# Mutating a minibinder against a DUF86 protein

The target is a DUF86 domain-containing protein from Anaeromyxobacter sp.

Target sequence: MVSPMSARDDRVRLKHMLDASRVVEAFAAGRTREDLDRDLQLTFALARAVEIVAEAAKDVSEERRMHHPGVPWRAIAATHHRLVHDPLALDLDRLWHIVSVDVPVLIPHLRDALGETP

Starting binder sequence: MTLREMLKLIRRALDPDLTAREIVDKVLKIIDDYIKDNPEDKEILDTYKDGLRNYVEPAEKNYPEPRAKKYVREYIEQFVDFKEEELERQ

Nothing here was measured in a lab: the structures are computer predictions, and each effect is judged from the modelled interface.

1. F82H makes a poorer predicted binder than the starting design, which remains the current lead. Phe82, on the binder's fourth helix, rests against target Met66 and Trp73. Histidine keeps a ring but is more polar, and may suit these hydrophobic neighbours less well. The variant cannot be placed reliably on the target, so that explanation is tentative.

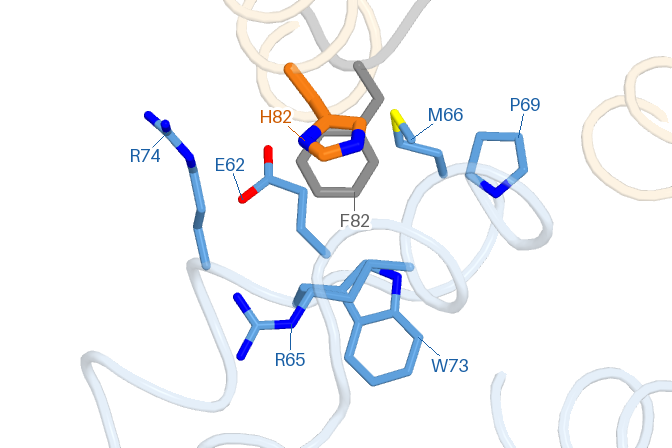
F82H near target Met66 and Trp73, with the old side chain in gray, the new one in orange and target residues in blue. These views use one predicted model apiece and draw its polar contacts as dashes; the text follows the consensus of the predictions, so the two can differ.

2. With G51S/Q78E the modelled interface improves, and this variant becomes the current lead. On binder helix 3, Gly51 only grazes target Val105 and His109, whereas serine hydrogen-bonds to His109. On helix 4, Gln78 hydrogen-bonds to the target backbone at Pro69, Val71, Trp73 and Arg74. Glutamate keeps the Arg74 backbone bond and adds a salt bridge to that arginine. Either new polar interaction could explain the gain, but the mutations arrive together and neither can take the credit alone.

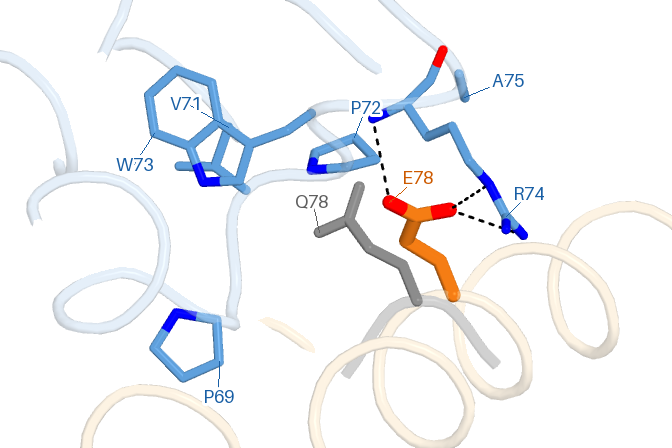
Q78E beside target Pro69 and the stretch from Val71 to Ala75.

3. N54K leaves the modelled interface essentially unchanged and is not kept. Asn54 on binder helix 3 only brushes target Val105, and lysine makes similarly slight contact with Val105 and Pro108. Neither neighbour offers a partner for the new charge, which suggests a peripheral position.

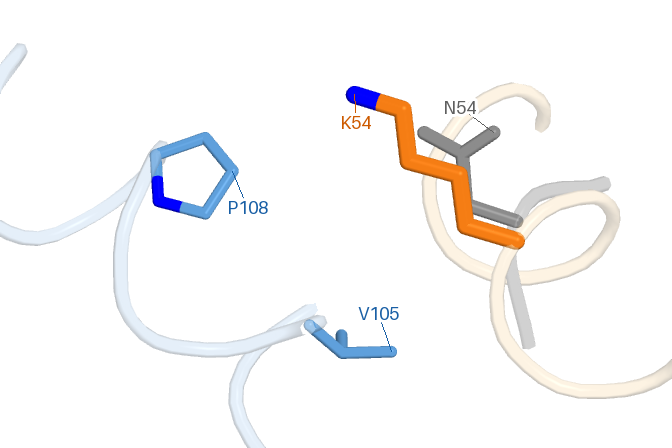
N54K with target Val105 and Pro108.

4. F79L gives a much poorer predicted binder and is dropped. Phe79 on binder helix 4 lies against Pro69 in a target loop, and with leucine there is no dependable model of the complex. Aromatic faces stack well on proline rings, so the likely lesson is that hydrophobicity alone cannot replace the flat ring.

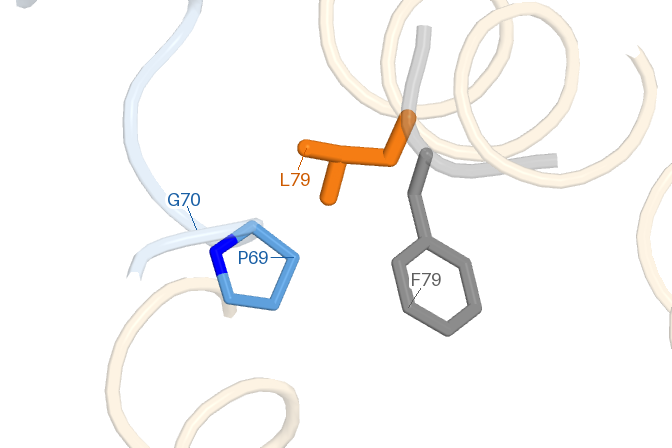
F79L next to target Pro69 and Gly70.

5. The modelled interface deteriorates sharply with E74M/E85L, and the current lead stands. Both glutamates sit on binder helix 4, where Glu74 just reaches target Arg94 and Glu85 just reaches target Arg74. Such light contacts do not explain so large a loss, and the variant's placement is uncertain. Removing negative charge near these arginines may matter, but the two mutations cannot be separated.

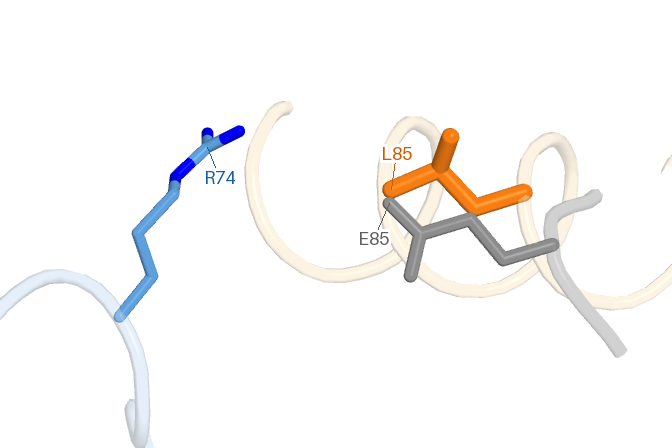
E85L and target Arg74.

6. S51M/Y71P is a far poorer predicted binder, so it is discarded. In the current lead, binder Ser51 hydrogen-bonds to target His109, and Tyr71 on helix 4 lies against target Arg94 and His97. The variant has no trustworthy docked position. Methionine lacks serine's hydroxyl, while proline removes an aromatic surface and tends to break helices, so either mutation could be responsible.

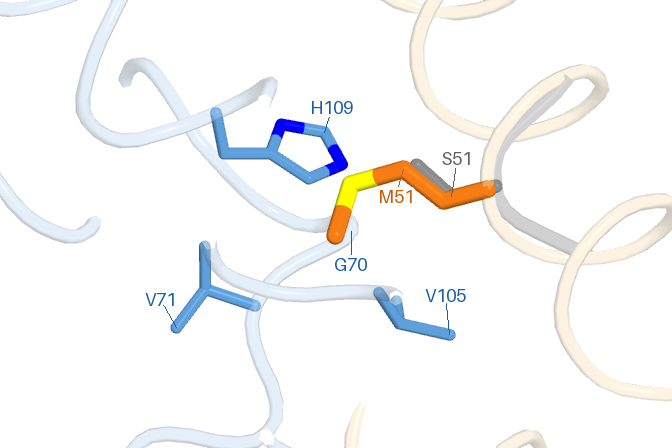
S51M near target Gly70, Val105 and His109, with the variant superimposed on the earlier design's pose.

7. F82T yields a better predicted binder and is carried forward. Binder Phe82 by now leans on target Arg65 and Met66, whereas the smaller threonine merely skims Arg74. Elsewhere, binder Ser51 settles against target Gly70, and Glu78 gains a hydrogen bond to the backbone of target Trp73. Shedding the ring may let the binder seat more closely. This also revises the reading of F82H: polarity alone is probably not the problem, and histidine may retain the ring's bulk without packing as well as phenylalanine.

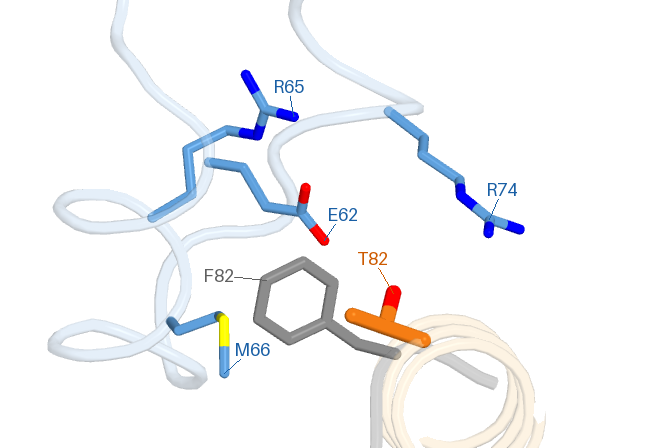
F82T among target Glu62, Arg65, Met66 and Arg74.

8. K70R makes no appreciable difference to predicted binding and is not adopted. Lys70 on binder helix 4 sits close to target Arg94, positive beside positive. Arginine preserves that pairing, so any repulsion presumably remains.

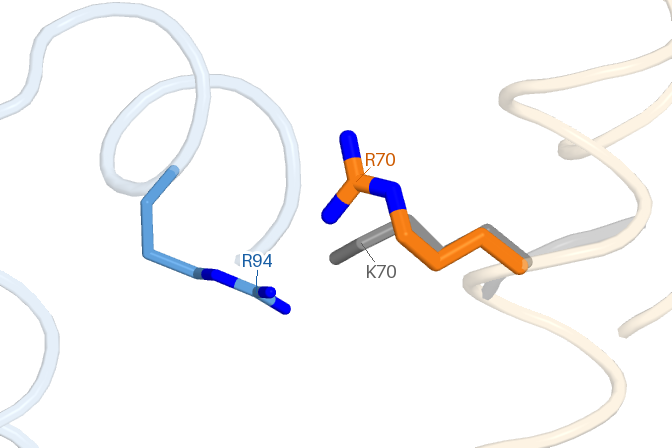
K70R alongside target Arg94.

9. With E86Q the modelled interface holds steady, and the current lead is retained. On binder helix 4, both glutamate and glutamine rest on target Met66. They have nearly the same shape, so this contact appears not to need the charge.

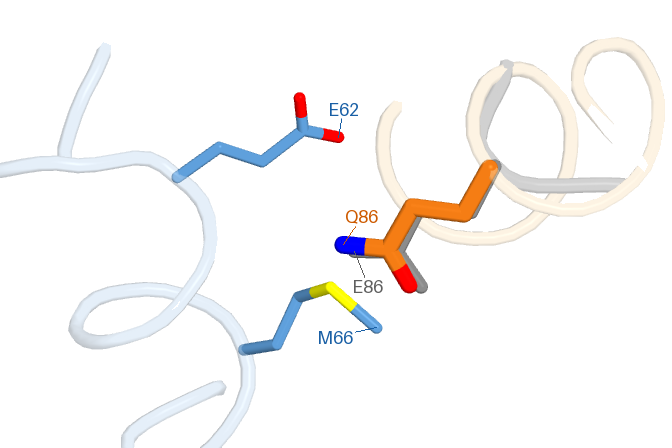
E86Q with target Glu62 and Met66.

10. E78K produces a poorer predicted binder and is set aside. Binder Glu78 nestles against target Pro72 and Arg74 and hydrogen-bonds to the backbone of Trp73, Arg74 and Ala75. Backbone NH groups at the start of a helix, as here, welcome a carboxylate, and lysine cannot accept their hydrogen bonds. That mismatch may be why the binder docks differently, with Lys78 against target Val101, Pro104 and Val105.

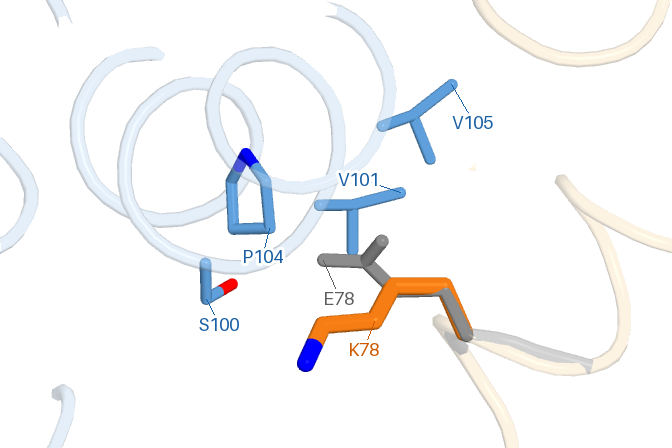
E78K near target Val101, Pro104 and Val105, with the old binder superimposed on the new pose.

11. Y75Q causes the modelled interface to deteriorate severely, so tyrosine stays. Tyr75 on binder helix 4 covers target Gly70 and Pro72 and hydrogen-bonds to the Gly70 backbone. Glutamine can form hydrogen bonds too, but lacks a broad, rigid ring to lay on the loop. That is a plausible cause, although the variant's complex is too uncertain to inspect.

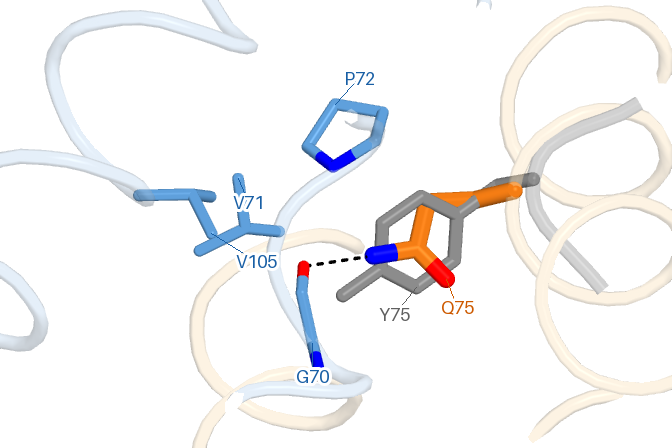
Y75Q beside target Gly70, Val71, Pro72 and Val105.

12. F79Q is a much poorer predicted binder and is rejected. It removes the binder ring that meets target Pro69, and no reliable arrangement emerges. A polar replacement now fares as badly as the hydrophobic leucine, strengthening the inference that Pro69 favors an aromatic partner.

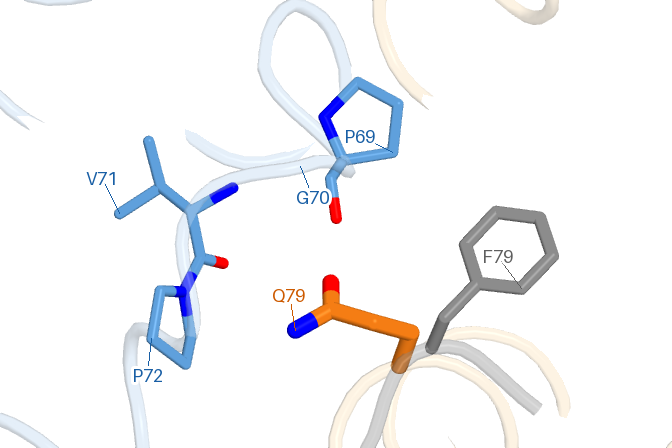
F79Q at the target loop from Pro69 to Pro72.

13. With P58L the modelled interface improves greatly, giving a new current lead. Both residues, on binder helix 3, contact target Val101. Leucine offers a larger hydrophobic side chain and restores the backbone NH that proline lacks, so it may both fit the valine better and steady the helix. Binder Asn62 gains a hydrogen bond to target Trp96. The improvement comes even though this model loses the salt bridges from binder Arg67 and Glu74 to target Asp93 and Arg94, along with binder Tyr71's contact with Arg94.

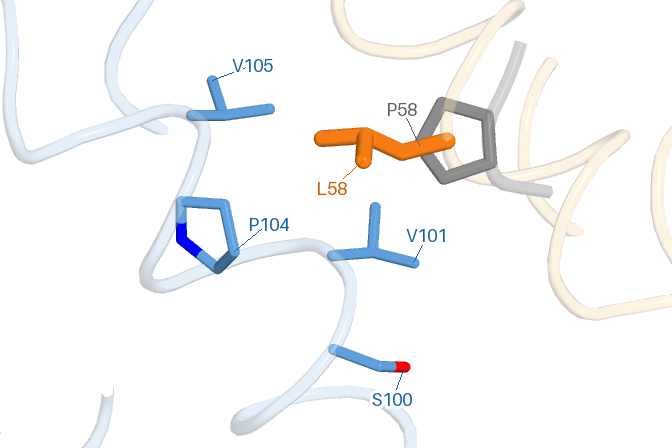
P58L with target Ser100, Val101, Pro104 and Val105.

14. E86R is neither a better nor a poorer predicted binder, and is not kept. Binder Glu86 sits near the like-charged target Glu62, and arginine turns this into a salt bridge while still touching target Met66. Negative, neutral and positive residues have now all fared alike here, perhaps because surrounding water weakens the effect of charge.

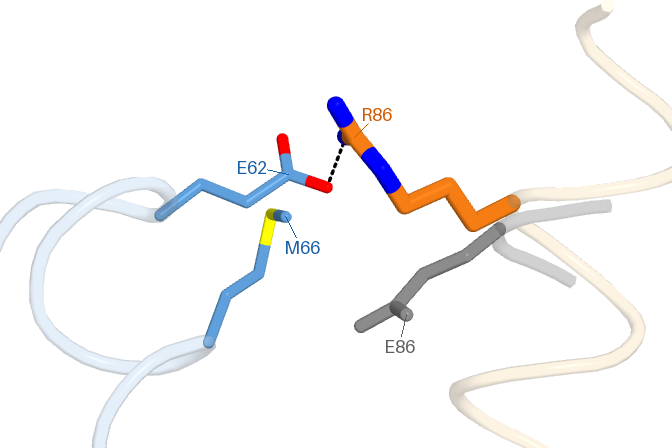
E86R near target Glu62 and Met66.

15. For Y48N/S51M, the modelled interface deteriorates markedly, and neither mutation is retained. On binder helix 3, Tyr48 covers target Pro69 and Gly70, while Ser51 touches Gly70 and hydrogen-bonds to target His109. The variant cannot be docked with any certainty. Losing the ring or crowding position 51 could each be costly, and S51M has again come with a second mutation, so its own effect is unresolved.

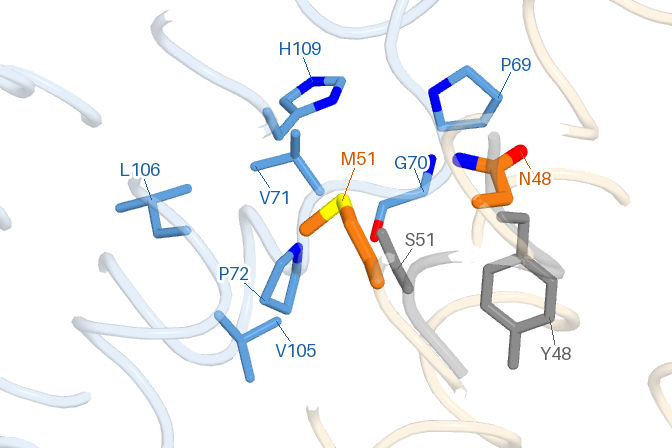
Y48N/S51M with target Pro69, Gly70, Val105 and His109.

16. S51N makes a far poorer predicted binder, and serine stays. Like serine, binder Asn51 touches target Gly70 and hydrogen-bonds to His109, and it also presses against that histidine. Binder Glu74 even regains its salt bridge to target Arg94. The contacts therefore do not explain the loss. One possibility, consistent with the methionine variants, is that only a small side chain fits comfortably here.

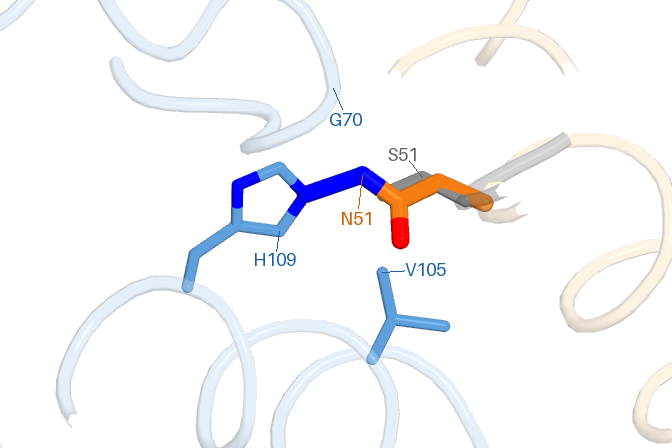
S51N among target Gly70, Val105 and His109.

17. Y63H gives a better predicted binder, which becomes the current lead. In the loop between binder helices 3 and 4, tyrosine and histidine both lie against target His97 and hydrogen-bond to it. The differences are mostly nearby: binder Tyr55 regains its packing against His97, and binder Asn62 meets target Ser100 and now bonds to Trp96 through the backbone. Farther off, binder Tyr48 loses contact with target Gly70. The smaller ring may let the end of helix 3 settle more snugly.

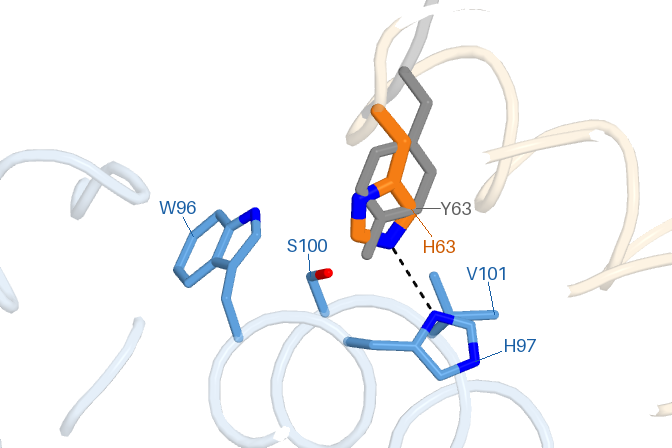
Y63H beside target Trp96, His97, Ser100 and Val101.

18. With A59F the modelled interface deteriorates steeply, and the mutation is dropped. Ala59 on binder helix 3 scarcely reaches target Val101, and phenylalanine adds no real contact despite its size. The backbone hydrogen bond between binder Asn62 and target Trp96 disappears. The bulky ring may disturb the binder's own packing, though the contacts do not establish this.

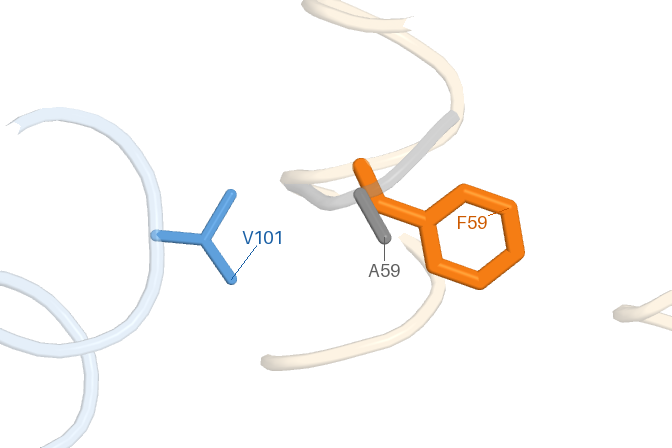
A59F and target Val101.

The best design overall is variant 17, which carries G51S/P58L/Y63H/Q78E/F82T and is a far better predicted binder than the starting design, with a confidently modelled interface.

Final binder sequence: MTLREMLKLIRRALDPDLTAREIVDKVLKIIDDYIKDNPEDKEILDTYKDSLRNYVELAEKNHPEPRAKKYVREYIEEFVDTKEEELERQ

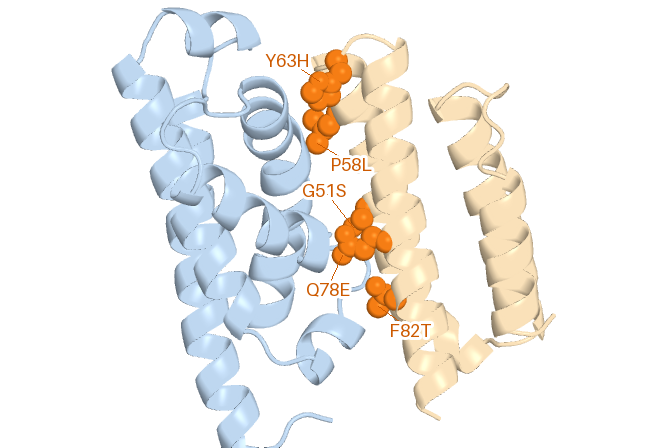
The whole final complex, with the target in pale blue, the binder in pale orange and side chains that differ from the start as orange spheres.

Around the target's Pro69 to Pro72 loop, the predictions favor aromatic rings at binder positions 75 and 79, and possibly 48, which was never changed alone. Beside them, position 78 suits a hydrogen-bond acceptor such as glutamate, facing the target backbone from Trp73 to Ala75. Along the target's helical surface from Trp96 to His109, they favor a binder with a small serine at 51, leucine at 58, alanine at 59 and histidine at 63. Binder Tyr55 and Asn62 also contact this surface, but were not varied. At binder position 82, threonine is preferred to either ring tried.

The predictions argue against removing the rings at binder positions 75 and 79, putting lysine at 78, or adding bulk beyond serine at 51 or alanine at 59. Proline at 71 and hydrophobic replacements for the glutamates at 74 and 85 are suspect, on the evidence of paired mutations only. The substitutions tried at 54, 70 and 86 change little, even when one adds a salt bridge.